The target is a peptidoglycan-binding domain-containing protein from Streptomyces.

Target sequence: MRPHIMKRTAVSIVAATGIAAGSLAGATVSTAAPDTSVRQTAVTGEVGTLAVYNFGLSDSQAKGIQRWLAARWDYNDLIDGDLGSNSWKAFQRHLKADWGYGDSVDGIPGKNTIKALQRKLSQPAYGYDGPIDGIAGDGTKAAFKKFADWAKSAY

Starting binder sequence: MRLREVRREFYRRLKEAGYGALLFSEDPPFSAHMEDGRVRLYFPNLPPEVQAELRRIFEEVLAEFQ

The two are predicted to dock like this:
Amino acid sequence: MRPHIMKRTAVSIVAATGIAAGSLAGATVSTAAPDTSVRQTAVTGEVGTLAVYNFGLSDSQAKGIQRWLAARWDYNDLIDGDLGSNSWKAFQRHLKADWGYGDSVDGIPGKNTIKALQRKLSQPAYGYDGPIDGIAGDGTKAAFKKFADWAKSAY
Amino acid sequence: MRLREVRREFYRRLKEAGYGALLFSEDPPFSAHMEDGRVRLYFPNLPPEVQAELRRIFEEVLAEFQ
Repeated sequence: MRPHIMKRTAVSIVAATGIAAGSLAGATVSTAAPDTSVRQTAVTGEVGTLAVYNFGLSDSQAKGIQRWLAARWDYNDLIDGDLGSNSWKAFQRHLKADWGYGDSVDGIPGKNTIKALQRKLSQPAYGYDGPIDGIAGDGTKAAFKKFADWAKSAY
Repeated sequence: MRLREVRREFYRRLKEAGYGALLFSEDPPFSAHMEDGRVRLYFPNLPPEVQAELRRIFEEVLAEFQ
């Protein structure tokens, strides 16, 4: 009897607000993500809001994430496959609520955003197995593609 | 580093205990990951009694790989 109730309870348990484990202190980090230096070049600073950080996702994968963000995290911009500032603001709201992102919601996926993303991507379905280091390397990008594929099929 | 082996055994035990659905759920969030040189379990939104059970299982698994 109890094992069946526990199974249903575990499946149907809705996440309470807040951080249960309290181990999110590692989300505080000093600097911006180093992998963005190439994209910030001669396009100039006055068009910085046009910066797109897809991290290797295809157009359809990025659109899947945008549909998920629109459904759950108050994304109100185009489903265009370009993860720009408004996409990353919505993603940061998710990461702040659930994955220990402690900085401002600024739409720039800096080091602390990537650390929180790596915690999310460590979920069993996405399988990130590298360190939580805030560096969007190949392992992070591969797991991000798995999450995007999930979002694409679910939304 | 033994992250993959710890995860494989931990996920197997979660399925046996009736928590298999957590392995594919976005809500509530759940992961086991490498942070600060250690394997850590993260489940910020689970009820306290579920957290305690998952922590117990996880600690038993860790003891096997220490």

All structures and binding effects described here are predicted by computation, not measured in a laboratory.

## Position 30

With the starting binder as the template, what does changing phenylalanine 30 to tryptophan in its first strand do?

Result: Predicted affinity increases, and this mutant becomes the template. Both rings pack against the target's Pro124, and the binder shifts its pose. The larger ring may cover the proline better.

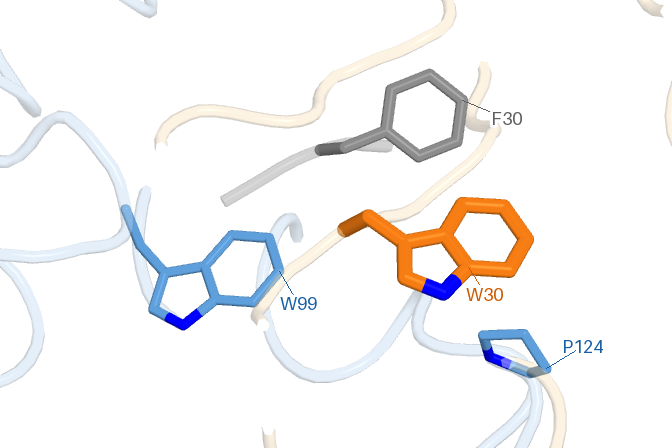
Phenylalanine 30 to tryptophan, with the old side chain gray, the new one orange and the target's Trp99 and Pro124 blue. Only one of the repeated predictions is pictured each time, with dashes for its possible hydrogen bonds; only those that persist from model to model count as bonds in the text.

## Positions 26 and 40

What happens with glutamate 26 to arginine in a loop, plus arginine 40 to lysine in the second strand?

Result: Predicted binding is essentially unchanged, so the template stays. Arg26 loses glutamate's salt bridge to the target's Lys120, but keeps hydrogen bonds with Gln123 and Tyr126 and packing against Trp150, suggesting the bridge is dispensable. Position 40 goes from marginal contact to nothing steady.

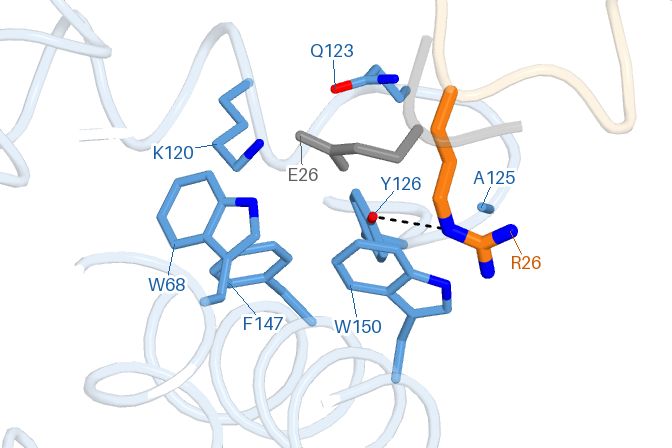
Glutamate 26 to arginine, with target Lys120, Gln123, Tyr126 and Trp150.

## Position 45

Does asparagine 45 to histidine, in a loop, make a difference?

Result: The mutant is about as likely to bind, by the model, and is not kept. Either side chain can donate a hydrogen bond, and both bond to the target's Asp98.

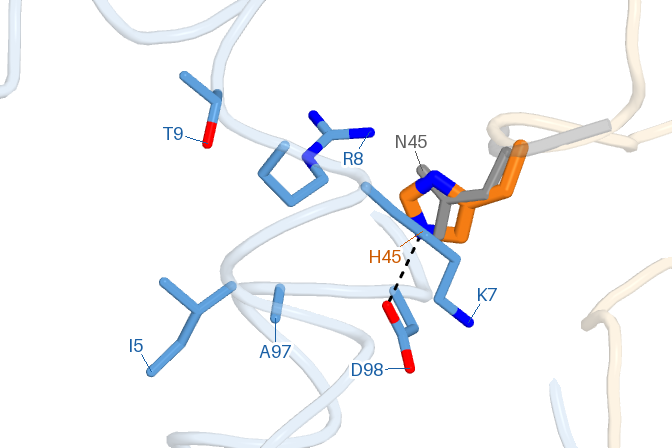
Asparagine 45 to histidine, with target Ala97 and Asp98.

## Position 26

How does glutamate 26 to serine fare?

Result: The modelled interaction gets weaker, and no reliable pose emerges. Serine may be too short to reach the target's Tyr126 and Trp150 as glutamate and arginine do.

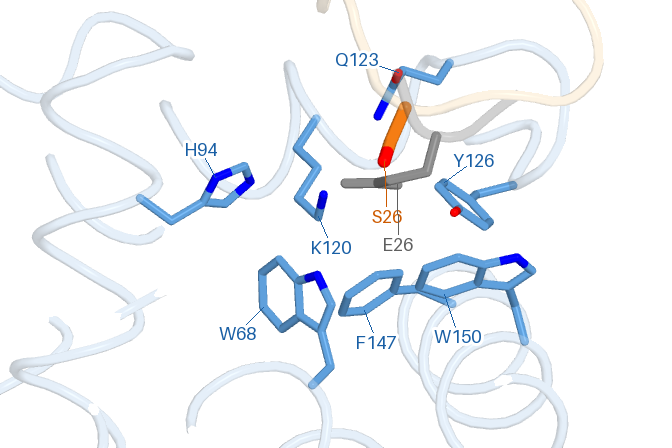
Glutamate 26 to serine, with target Lys120, Tyr126 and Trp150.

## Position 29

What follows from proline 29 to glutamate, in the loop before the first strand?

Result: This substitution is predicted to diminish binding, and the binder's placement becomes uncertain. Proline rests against the target's Asp98 and Trp99. Replacing it probably sacrifices both that fit and the loop's stiffness.

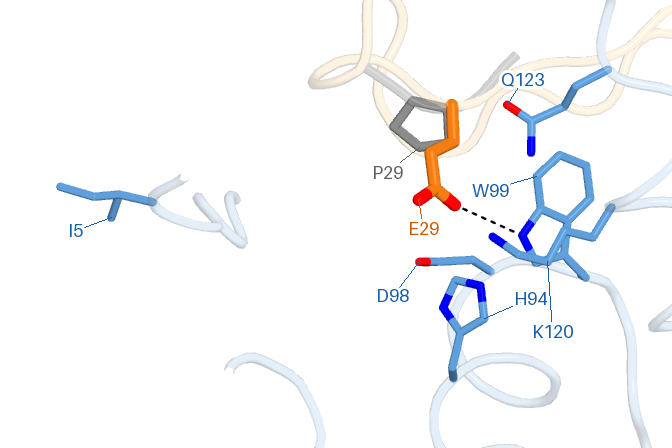
Proline 29 to glutamate, with target Asp98 and Trp99.

## Position 35

What is the effect of glutamate 35 to leucine in the first strand?

Result: The predicted effect is negative. Glutamate forms a salt bridge with the target's Arg119 and packs against Ile132. Uncharged leucine cannot make the bridge and, although hydrophobic, only grazes Ile132.

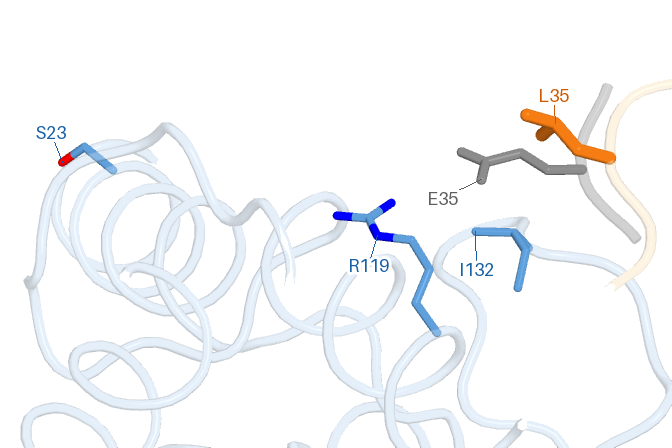
Glutamate 35 to leucine, with target Arg119 and Ile132.

## Positions 11 and 26

What if tyrosine 11 to leucine, in the first helix, accompanies glutamate 26 to glutamine?

Result: Predicted affinity decreases sharply, with no dependable pose. The mutant gives up an aromatic ring against the target's Pro124 and a negative charge beside Lys120. The two effects cannot be separated.

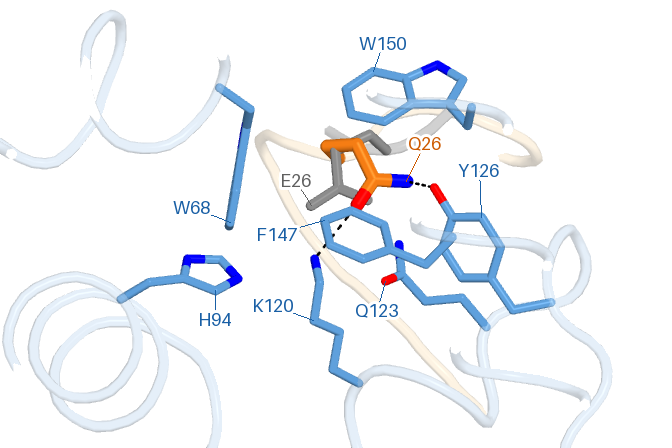
Glutamate 26 to glutamine, with target Lys120, Gln123 and Tyr126.

## Position 7

How does the first helix take arginine 7 to lysine?

Result: The mutant is less likely to bind, by the model. Lysine keeps the hydrogen bond to the backbone of the target's Tyr128 and adds a salt bridge with Asp129. However, the pose shifts and the binder's Asn45 loses its bond to target Asp98, which may outweigh the gain.

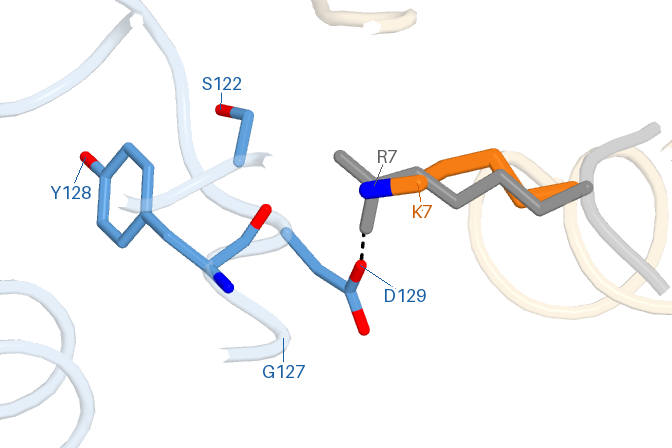
Arginine 7 to lysine, with target Tyr128 and Asp129.

## Position 35 again

What does glutamate 35 to histidine do?

Result: The modelled interaction weakens. Histidine makes no lasting contact with the target. Like leucine, it lacks the negative charge that pairs with target Arg119, a plausible reason for both outcomes.

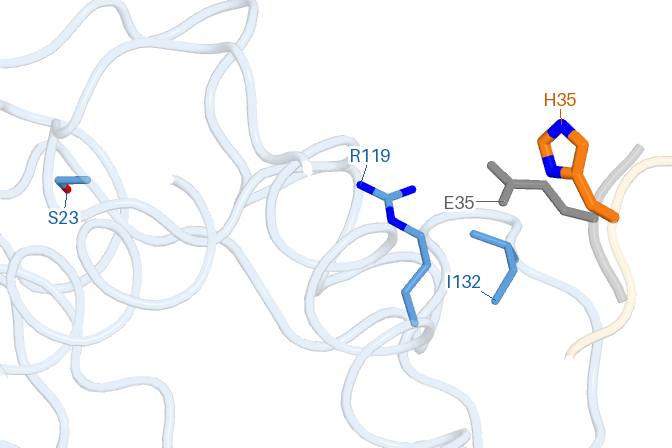
Glutamate 35 to histidine, with target Arg119 and Ile132.

## Position 31

What comes of serine 31 to asparagine in the first strand?

Result: Predicted affinity decreases, and the pose becomes unreliable. Serine nestles against the target's Trp99 and Ser122 while hydrogen-bonding to the backbone of Arg119. That space may be too tight for asparagine.

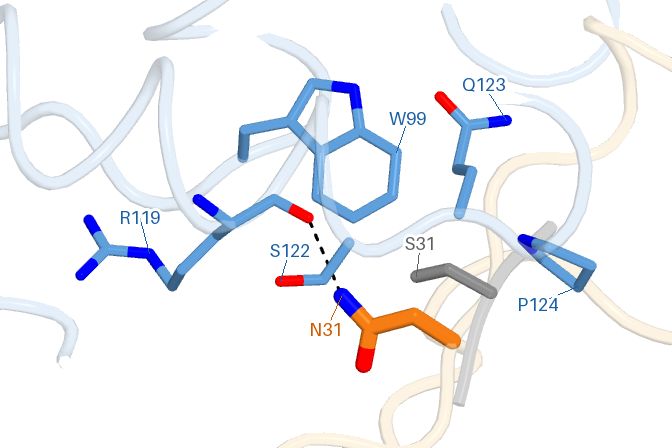
Serine 31 to asparagine, with target Trp99, Arg119 and Ser122.

## Positions 7 and 32

How does arginine 7 to glutamate combine with alanine 32 to arginine in the first strand?

Result: The predicted effect is strongly negative, leaving no convincing pose. Glutamate cannot donate arginine's hydrogen bond to the backbone of target Tyr128, and it brings negative charge near Asp129. Arg32 adds bulk where alanine just brushes target Ser122. Either substitution could be responsible.

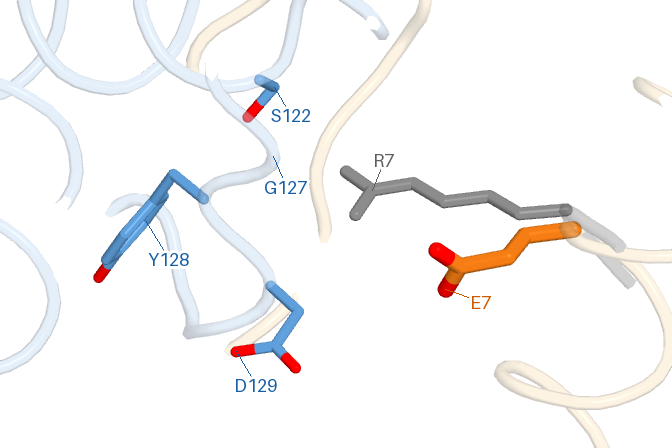
Arginine 7 to glutamate, laid onto the earlier pose, with target Tyr128 and Asp129.

## Position 38

Does arginine 38 to asparagine, in the second strand, matter?

Result: Predicted affinity holds about level, and the template stays. Neither side chain makes steady contact with the target, which fits the neutral outcome.

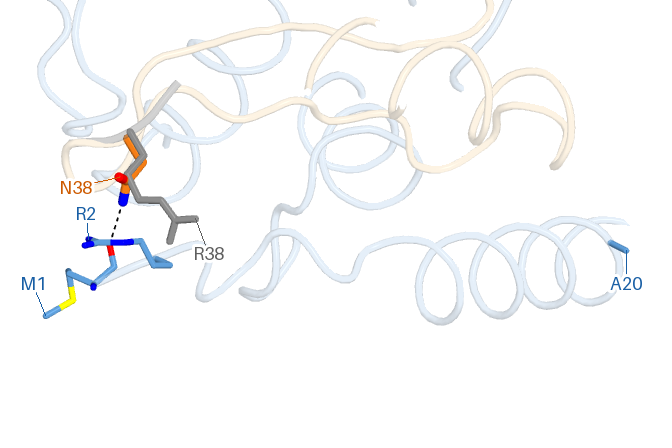
Arginine 38 to asparagine, with target Met1, Arg2 and Ala20.

## Position 44

What happens with proline 44 to alanine, in the loop after the second strand?

Result: This substitution is predicted to boost binding greatly, and the mutant becomes the template. The contacts do not explain why: both residues only skim the target's Asp98, and the shifted pose even brings the binder's Asp27 near that like charge. A more flexible loop may let the binder settle better.

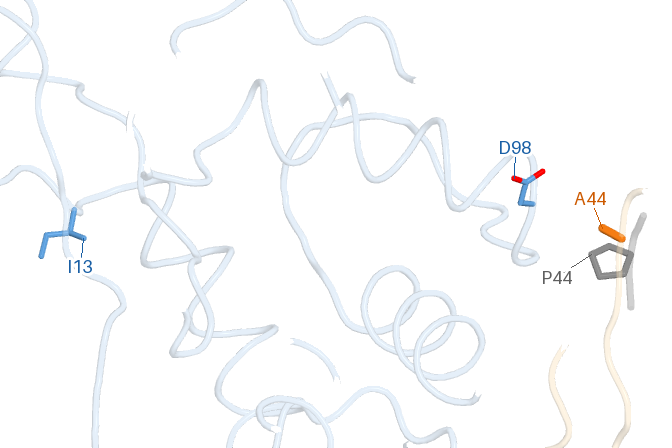
Proline 44 to alanine, with target Ile13 and Asp98.

## Position 30 again

In this template, what does tryptophan 30 to phenylalanine do?

Result: The modelled interaction gets much weaker. Phenylalanine still meets the target's Pro124, but the pose shifts, and the binder's Asp27 replaces Glu26 at target Lys120 and Gln123. The larger ring is thus favored in both backgrounds.

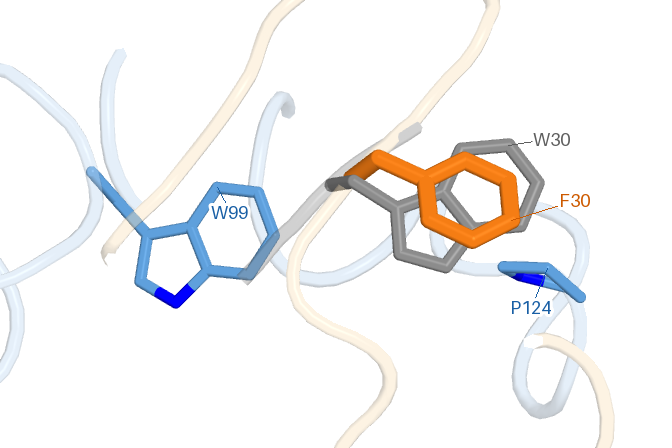
Tryptophan 30 to phenylalanine, the old binder laid onto the new pose, with target Trp99 and Pro124.

## Position 29 again

How does proline 29 to lysine fare?

Result: The mutant is far less likely to bind, by the model, and has no trustworthy pose. Since both charges do poorly here, the likely cause is losing proline's rigid shape against the target's Asp98 and Trp99.

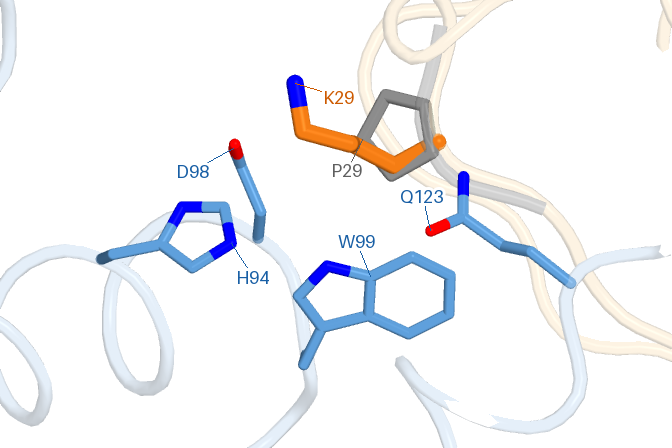
Proline 29 to lysine, laid onto the earlier pose, with target Asp98 and Trp99.

## Positions 42 and 43

What follows from tyrosine 42 to tryptophan with phenylalanine 43 to valine, both in the second strand?

Result: Predicted affinity increases greatly, making this mutant the template. Trp42 keeps tyrosine's hydrogen bond to the backbone of target Asp98 and its packing on Asp98 and Trp99, and extends onto Gly100. Position 43 has no steady target contact before or after. In the shifted pose, the binder's Phe24 replaces Leu23 against target Pro124, and Asp27 takes over from Glu26 at Lys120 and Gln123. This mutant alone cannot apportion the credit.

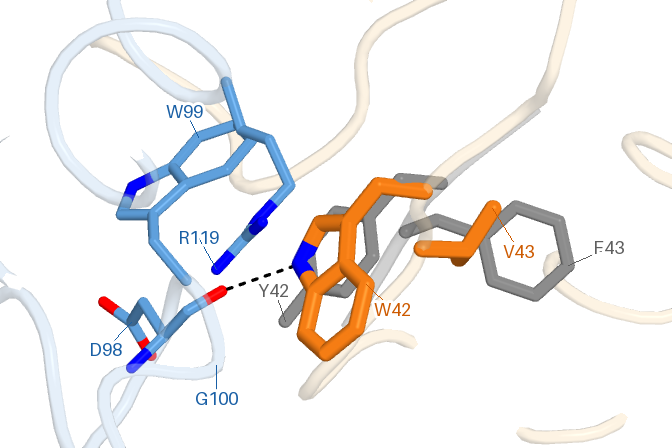
Tyrosine 42 to tryptophan and phenylalanine 43 to valine, with target Asp98, Trp99 and Gly100.

## Position 42

With Val43 retained, what does tryptophan 42 to tyrosine do?

Result: The predicted effect is large and negative. Tyrosine hydrogen-bonds to the backbone of the target's Asp98 and Gly100, but no longer packs on Gly100, and the new contacts of the binder's Phe24 and Asp27 disappear. Tryptophan therefore matters in its own right, perhaps because its broader ring steadies the pose.

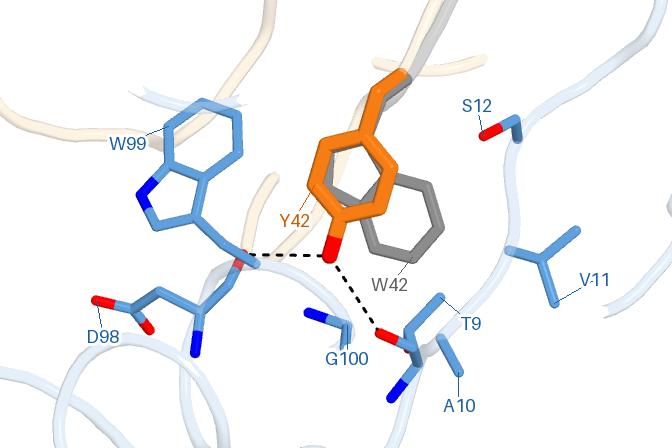
Tryptophan 42 to tyrosine, the old binder laid onto the new pose, with target Asp98, Trp99 and Gly100.

## What the predictions favor

The best design carries Trp30, Trp42, Val43 and Ala44. It has a confidently modelled interface and is far more likely to bind than the starting binder, by the model.

Final binder sequence: MRLREVRREFYRRLKEAGYGALLFSEDPPWSAHMEDGRVRLWVANLPPEVQAELRRIFEEVLAEFQ

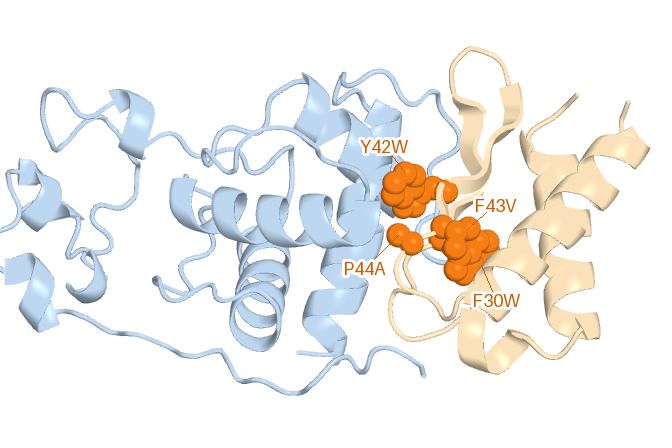
The final complex, with the target pale blue, the binder pale orange and side chains that differ from the start as orange spheres.

The predictions favor broad aromatic rings at two sites: the binder's Trp30 against target Pro124, joined by Tyr11 and Phe24, and its Trp42 across target Asp98, Trp99 and Gly100. Beside target Trp99, they favor rigid Pro29 and small Ser31. Alanine is preferred to proline at binder position 44, while Val43's own contribution is unknown.

Polar contacts complete the interface. The binder's Arg7 bonds to the backbone of target Ser122 and Tyr128, Met34 pairs backbones with target Ile132, and position 45 suits a hydrogen-bond donor for target Asp98. The binder's Asp27 ends up engaging target Lys120, Gln123, Tyr126 and Trp150. Glutamate is favored at position 35, although its salt bridge to target Arg119 is absent from the final model.

In the binder, the predictions argue against smaller rings at 30 and 42, charged replacements for Pro29, more bulk at 31, serine at 26, lysine at 7, and leucine or histidine at 35. An added salt bridge or hydrogen bond is no assurance of higher predicted affinity when other contacts are lost.